Student: What is the target, and where does the binder sit on it?

Tutor: It is a YwbE family protein. An antibody Fv is modelled against a site made mostly of strands and loops, where lysines and arginines lie among hydrophobic side chains. Every structure and binding effect here is computed, and none is measured.

Student: The target sequence is: MERNMKMTAVPERNEIEIGMTVWVVQKQDQRSGNLTEGVVKKILTKASFHPHGIKVMLESGVVGRVKEIKR

The starting design is: VH: QVQLQQSGPRLVRPSQTLSLTCAISGDSVTNTFFPWSWIRQSPSRGLEWLGRTYYSPGGYNDYAVSVKSRITVNPDTSRNQFTLQLNSVTPEDTALYYCARLNIGNVGSVGFYFDYWGQGTLVTVSS VL: QSALTQPASVSGSPGQSITISCTGTSSDVDDDDFINWYQQHPDKAPKVLLYEDSKRASGVSSRFSGSKSGNTASLTISGLQAEDQADYHCSSEVFGTITVFGGGTKLTVL

Predicted structure:
């Protein structure tokens, strides 16, 4: 459990759980940085960390990389 | 136990709409763990994913760029089936068409794969 | 043209091992996307052999194995048998955007 986490770093896999609300960047939004909000349905990255964010599928069916967890 | 049974015409004229149906038994088209897809196969292009429908509030569909302007995939919950409509066909749309279920796996899995396929429908587009 | 490149054909003799490659060359395939392998006999629908690069689907013989290194995935068939003669397709599952198939490989057992 890390304190004062990397302020510019994306959440790690162990910070993300099915049922959480997150903001993701879809592949077509990577340049713009536009965020899509949704509830995590499935985690698609096996590694504990990815520099562009952990890939998830939202309940809506959207696939994107998690940039922020909505607290 | 899951079976996908296809139906639809074998011959379609250029400029017309190709319409196919995939009937599902042993599962539900509304099952949110299984997107429902159409895939076609031809000698020149091999297997080509066309699109899918994902049952969710508000609906969600995704289509291959190559056909996005002409394709519609719709669930039919009352008949437990899903359909393909491909408008304005040309001879290049001649192919063996498959419906397939995309298994998104359990919690411990990160990979998706097509676990059940229909029997295939050879559609010829010619005048 | 496919974002996943496979050899058009490979051949081997009964009892030998063969390997079929699948190489990603497109920006559509991400570094943490997984490769699946499908077997297709003549006049039959494809059938999944491997998913998540190396996991065998239910009922698939341990003669089929998979690996991935960098942008290249490999399907290896050991103890080659006549019934292994089929087409083999790799795919990358970019769920929520596209599914991409390789061009396919025809395996001949001589």
């Amino acid at each position: 459990m890390e304190r004062n986490m990397k302020m510019t770093a994306v959440p790690e896999r162990n910070e993300i759980e099915i049922g959480m609300t997150v903001w993701v960047v879809q592949k077509q939004d990577q340049r713009s940085g536009n965020l899509t909000e949704g509830v995590v349905k499935k985690i698609l990255t096996k590694a504990s960390f990815h520099p562009h964010g952990i890939k998830v599928m939202l309940e809506s069916g959207v696939v994107g990389r998690v940039k922020e967890i909505k607290r | 136990q899951v079976q996908l049974q296809q139906s639809g015409p074998r011959l379609v004229r250029p400029s017309q709409t190709l319409s196919l149906t995939c009937a599902i038994s042993g599962d539900s088209v509304t099952n949110t763990f299984f997107p429902w897809s159409w895939i076609r196969q031809s000698p020149s292009r091999g297997l080509e994913w066309l699109g899918r429908t994902y049952y969710s509030p508000g609906g969600y569909n995704d289509y291959a760029v190559s056909v996005k302007s002409r394709i519609t995939v719709n669930p039919d919950t009352s008949r437990n089936q899903f359909t393909l409509q491909l408008n304005s066909v040309t001879p290049e749309d001649t192919a063996l068409y498959y419906c397939a279920r995309l298994n998104i796996g359990n919690v411990g899995s990160v990979g998706f794969y097509f676990d059940y396929w229909g029997q295939g429908t050879l559609v010829t587009v010619s005048s | 043209q496919s974002a996943l490149t496979q050899p058009a054909s490979v051949s081997g003799s009964p009892g030998q091992s063969i390997t079929i490659s699948c190489t990603g060359t497109s920006s559509d395939v991400d570094d943490d996307d997984f490769i699946n392998w499908y077997q297709q006999h003549p006049d039959k629908a494809p059938k999944v052999l491997l998913y998540e690069d190396s996991k065998r689907a239910s009922g698939v013989s341990s003669r089929f194995s998979g690996s991935k290194s960098g942008n290249t995935a490999s399907l290896t068939i050991s103890g080659l048998q006549a019934e292994d003669q089929a087409d083999y397709h790799c795919s990358s599952e970019v769920f929520g955007t596209i599914t991409v198939f390789g061009g396919g490989t025809k395996l001949t057992v001589l």

Numbering runs sequentially along each chain. How do the two meet?

Tutor: Binder residues carry the label VH or VL. The VH loops cover target K41, K42, L44 and the stretch from M57 to V62. Aspartates in the first VL loop form salt bridges with target K55 and R65. Each variant is compared with the parent sequence, meaning the best design so far.

Student: What does N to D at position 106 of VH, in CDR-H3, do?

Tutor: It is predicted to be harmless, with no real gain, so the parent sequence stays. Both residues hydrogen-bond to target K42 through their backbone, which may be why this side-chain swap matters little.

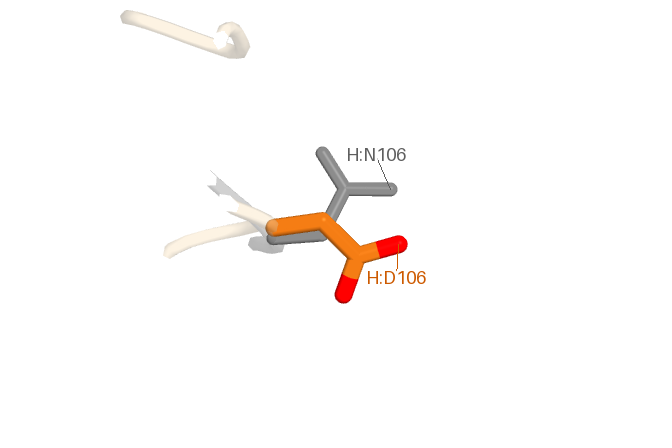
VH N to D at position 106, old side chain gray and new orange, with no target residue (blue in other close-ups) near enough to draw. These views use one predicted model apiece and draw its polar contacts as dashes; only those that persist from model to model count as bonds in the text.

Student: How about I to D at position 104 of VH, with V to I at position 29 of VL?

Tutor: That pair is predicted to be very harmful. VH I104, in CDR-H3, rests against target K42 and hydrogen-bonds to it through the backbone, while VL V29, in CDR-L1, has no consistent contact. The variant cannot be placed reliably on the target. Lost hydrophobic packing is a plausible cause, but the swaps are not separated.

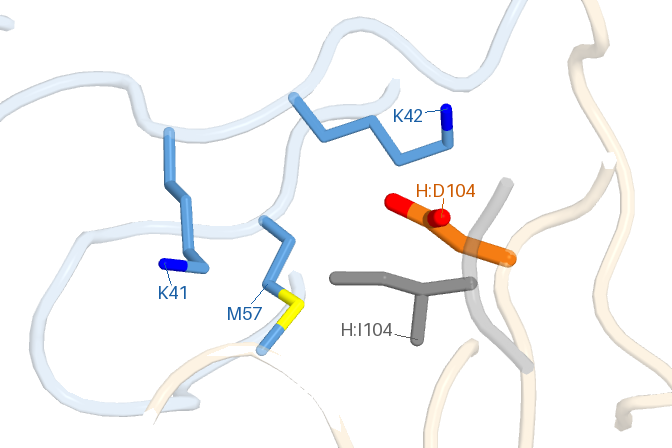
VH I to D at position 104, overlaid on the parent's pose beside target K41, K42 and M57.

Student: And V to E at position 110 of VH, also in CDR-H3?

Tutor: This is predicted to be damaging. The valine lies against target L44 and K46, and with glutamate the binding geometry becomes uncertain. Despite the nearby lysine, the spot seems to prefer a nonpolar surface to a charge.

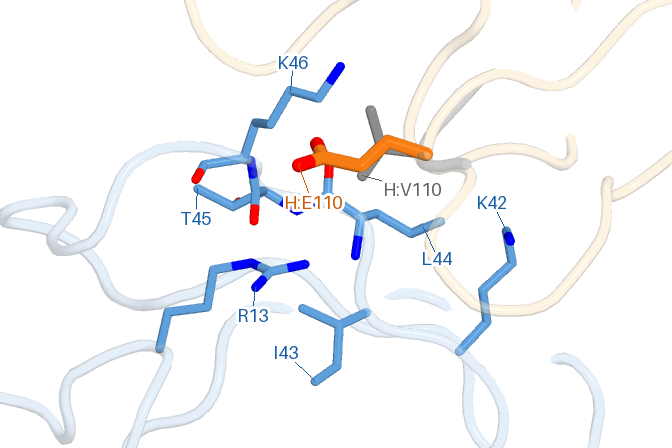
VH V to E at position 110, overlaid on the parent's pose near target L44 and K46.

Student: What about Y to M at position 54 of VH, plus D to K at position 30 of VL?

Tutor: Together they are predicted to be harmful. VH Y54, in CDR-H2, touches target K41, M57, S60 and G61 and hydrogen-bonds to the E59 backbone. VL D30 pairs with target R65. Methionine lacks the ring and hydroxyl, and lysine reverses the charge, so either could be responsible; there is no dependable model of the new contacts.

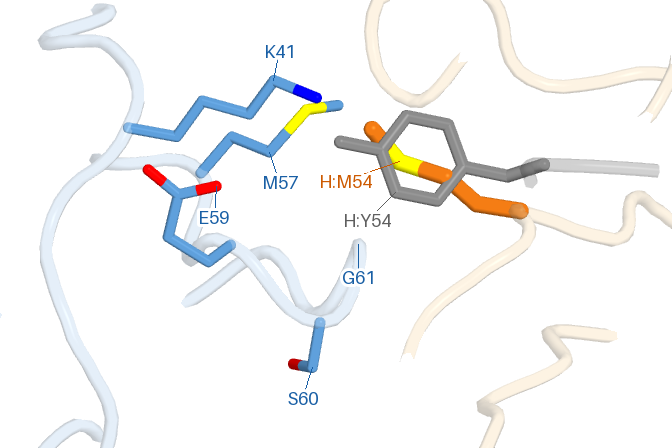
VH Y to M at position 54, with target K41, M57, E59, S60 and G61.

Student: Suppose VH takes V to D at position 107 and V to P at position 110?

Tutor: The combination is predicted to be tolerated, but is no better and is not kept. VH D107 gives up valine's contact with target I18 and only grazes K42. The proline retains target L44 but loses K46. Meanwhile VH I104 shifts from target K42 to K41 and M57, perhaps compensating.

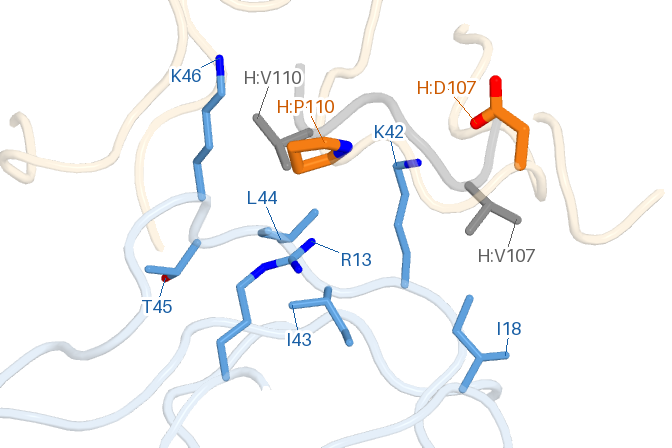
VH V to D at position 107 and V to P at position 110, near target I18, K42, L44 and K46.

Student: What if V to P at position 110 of VH comes with F to Y at position 34 of VL?

Tutor: That variant is predicted to be damaging. VL F34, in CDR-L1, only brushes target L44 and K46, the residues VH V110 leans on. No trustworthy pose emerges after the swaps. Since proline is tolerated in the previous pairing, the added hydroxyl or this particular combination may be the trouble.

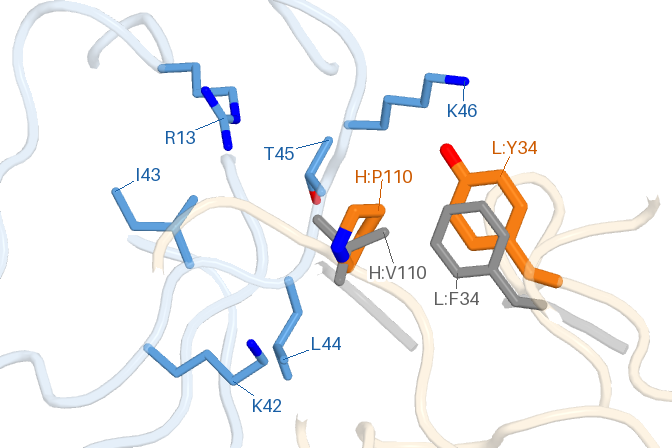
VH V to P at position 110 and VL F to Y at position 34, near target L44 and K46.

Student: And V to F at position 110 of VH?

Tutor: It is predicted to be helpful, and this variant becomes the parent sequence. The ring keeps target L44 and K46 and adds I43 and T45. VL D32 and F95 also gain packing, although the salt bridge from VL E52 to target K46 goes. Broader nonpolar coverage appears to outweigh that loss.

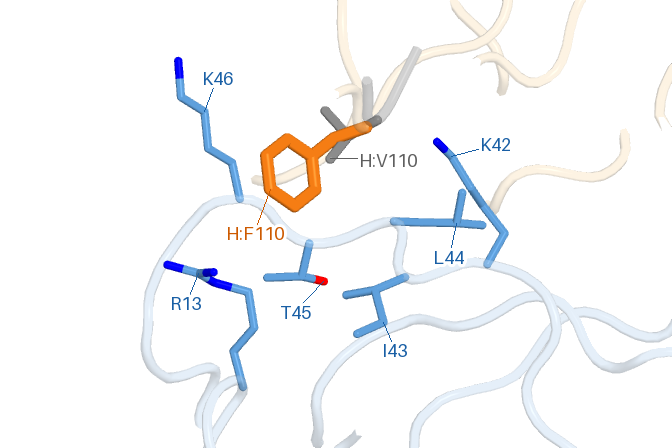
VH V to F at position 110, with target I43, L44, T45 and K46.

Student: How does I to Y at position 104 of VH fare?

Tutor: The swap is predicted to be highly damaging. The isoleucine's backbone hydrogen-bonds to target K42, whereas the tyrosine variant has no reliable placement. Taken with the aspartate variant, this suggests a preference for a moderately sized aliphatic side chain.

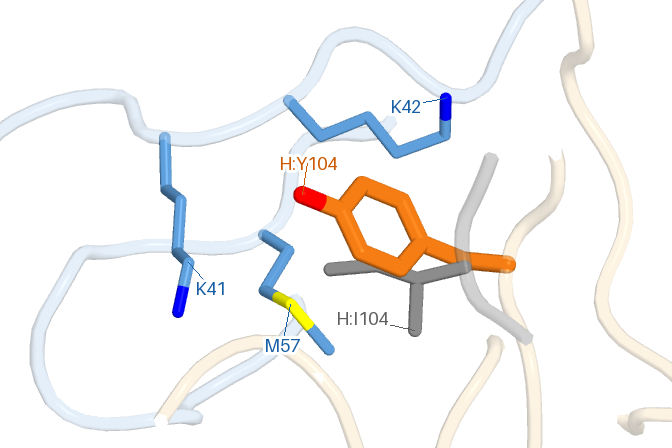
VH I to Y at position 104, with target K41, K42 and M57.

Student: In VL, what about D to G at position 32 with F to Y at position 95?

Tutor: These are predicted to be very harmful together. VL D32, in CDR-L1, forms salt bridges with target K55 and R65 and a hydrogen bond with T45. VL F95, in CDR-L3, nestles among target Q26, K27, K55 and V63 through R65. Glycine removes the charge, and tyrosine might bury a hydroxyl, but the variant's pose is uncertain and neither swap can be singled out.

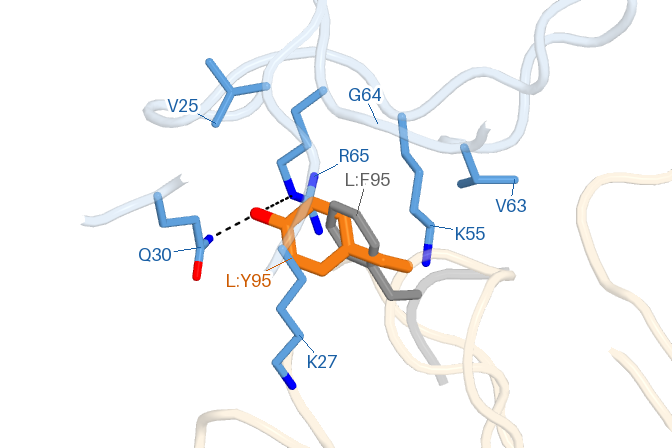
VL F to Y at position 95, near target K27, K55, V63 and R65.

Student: What happens with F to T at position 110 of VH?

Tutor: Threonine is predicted to be strongly damaging. Of the target stretch from I43 to K46, it reaches only L44. A small, partly polar side chain apparently cannot replace the ring's broad surface.

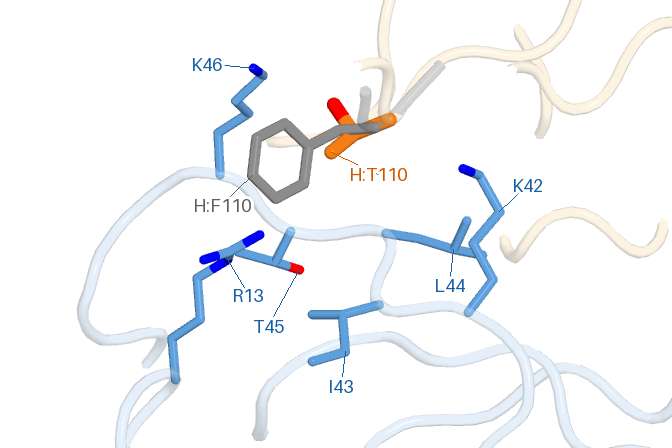
VH F to T at position 110, with target I43, L44, T45 and K46.

Student: And F to D at position 95 of VL?

Tutor: It is predicted to be harmful. Aspartate keeps only the packing against target K27, and VH S56 and Y60 lose contacts with target S60 and G61. No salt bridge appears despite the basic neighbours. Lysine and arginine have long carbon stems, which probably suit a ring here.

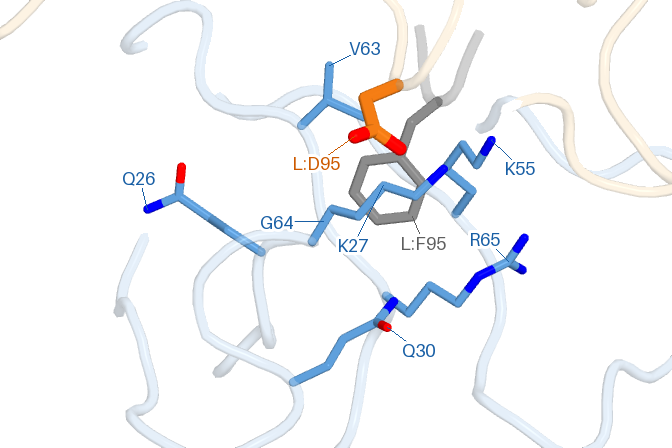
VL F to D at position 95, near target K27, K55, V63 and R65.

Student: What of F to W at position 33 of VH, with V to I at position 94 of VL?

Tutor: The pair is predicted to be highly advantageous, and both swaps enter the parent sequence. In CDR-H1, phenylalanine hardly reaches target K41, while the larger tryptophan lies against it. VH Y54 also gains packing with target E59, and VH F110 with R13. VL position 94, in CDR-L3, makes no lasting contact either way. The contacts point toward tryptophan, but no variant isolates it.

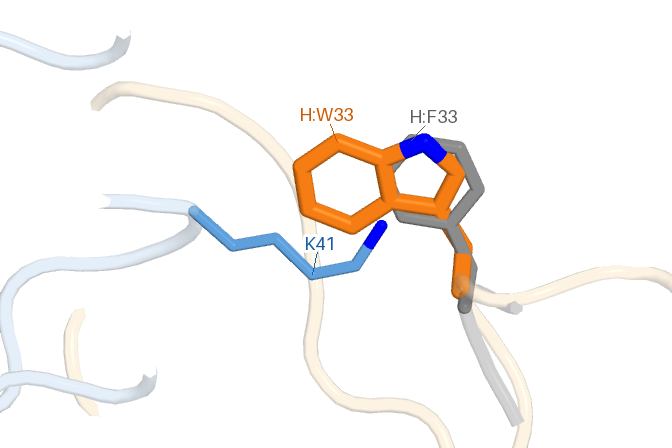
VH F to W at position 33, with target K41.

Student: How about F to V at position 110 of VH, with D to S at position 31 of VL?

Tutor: This variant is predicted to be severely damaging. Valine holds target L44 and K46 but loses R13, I43 and T45. In CDR-L1, serine drops the hydrogen bond to target H50, which VL D30 picks up, and VL D32 loses its salt bridge with target K55. Both swaps may contribute.

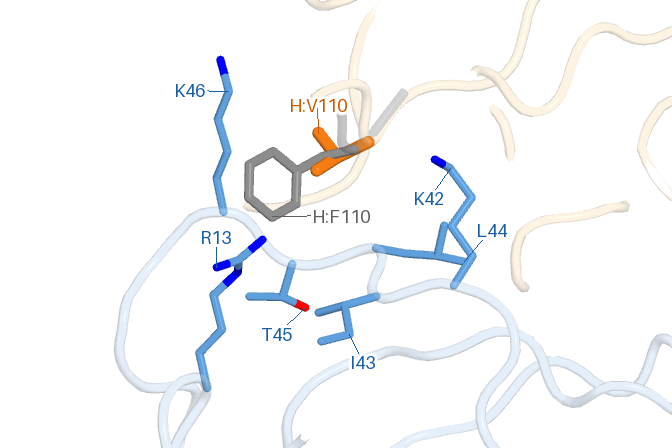
VH F to V at position 110, with target R13 and K42 through K46.

Student: What does F to Y at position 112 of VH, in CDR-H3, do?

Tutor: It is predicted to be very harmful. Tyrosine still touches target K42 and L44 and adds M57, while VH Y54 loses packing with target K41 and E59. The contacts do not explain so large a drop, though burying a hydroxyl could be costly.

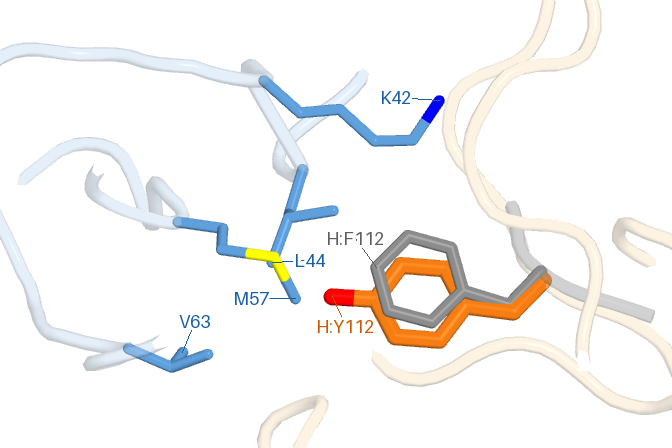
VH F to Y at position 112, with target K42, L44, M57 and V63.

Student: And P to F at position 35 of VH, in CDR-H1?

Tutor: This swap is predicted to be advantageous and is carried forward. Proline has no stable target contact, whereas phenylalanine reaches target M57. Aromatic rings pair well with methionine, which may offset VH Y54 losing its contacts with target K41 and E59.

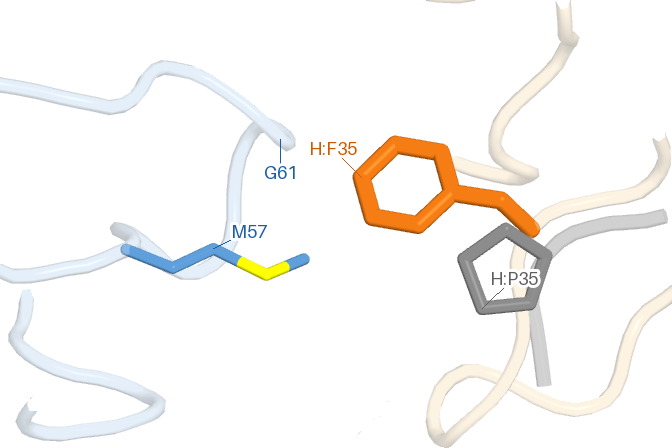
VH P to F at position 35, with target M57 and G61.

Student: Which design is best overall?

Tutor: The one carrying VH W33, F35 and F110 with VL I94. It is predicted to bind far better than the start, with a confidently modelled interface. Its sequence is: VH: QVQLQQSGPRLVRPSQTLSLTCAISGDSVTNTWFFWSWIRQSPSRGLEWLGRTYYSPGGYNDYAVSVKSRITVNPDTSRNQFTLQLNSVTPEDTALYYCARLNIGNVGSFGFYFDYWGQGTLVTVSS VL: QSALTQPASVSGSPGQSITISCTGTSSDVDDDDFINWYQQHPDKAPKVLLYEDSKRASGVSSRFSGSKSGNTASLTISGLQAEDQADYHCSSEIFGTITVFGGGTKLTVL

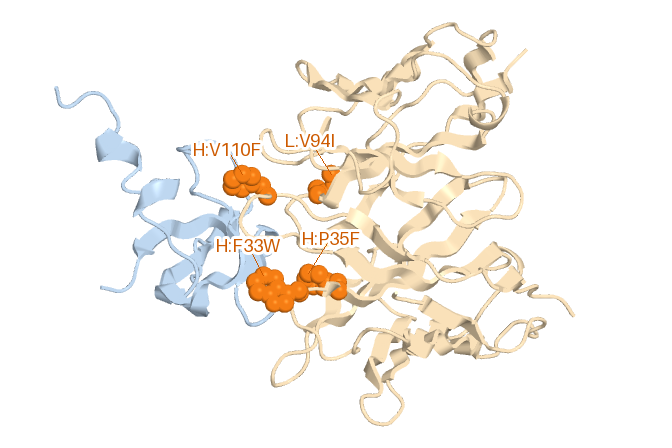
The final complex, target pale blue and binder pale orange, with side chains that differ from the start as orange spheres.

Student: So what does this target want from a binder?

Tutor: The predictions favor aromatic packing: VH F110 across target I43 to K46, VH F35 on M57, VH F112 on L44, and VL F95 beside V63 and R65. VH W33 on target K41 is favored too, though seen only with VL I94. They also favor keeping an aliphatic VH I104 and, on evidence from paired swaps, VH Y54 and the acidic VL D30 to D32 facing target H50, K55 and R65.

They disfavor small side chains in place of VH F110, tyrosine at VH 104 or 112, and acids at VH 110 or VL 95. On this basic surface, the predictions favor negative charge where CDR-L1 already forms salt bridges, and hydrophobic side chains at the packing positions.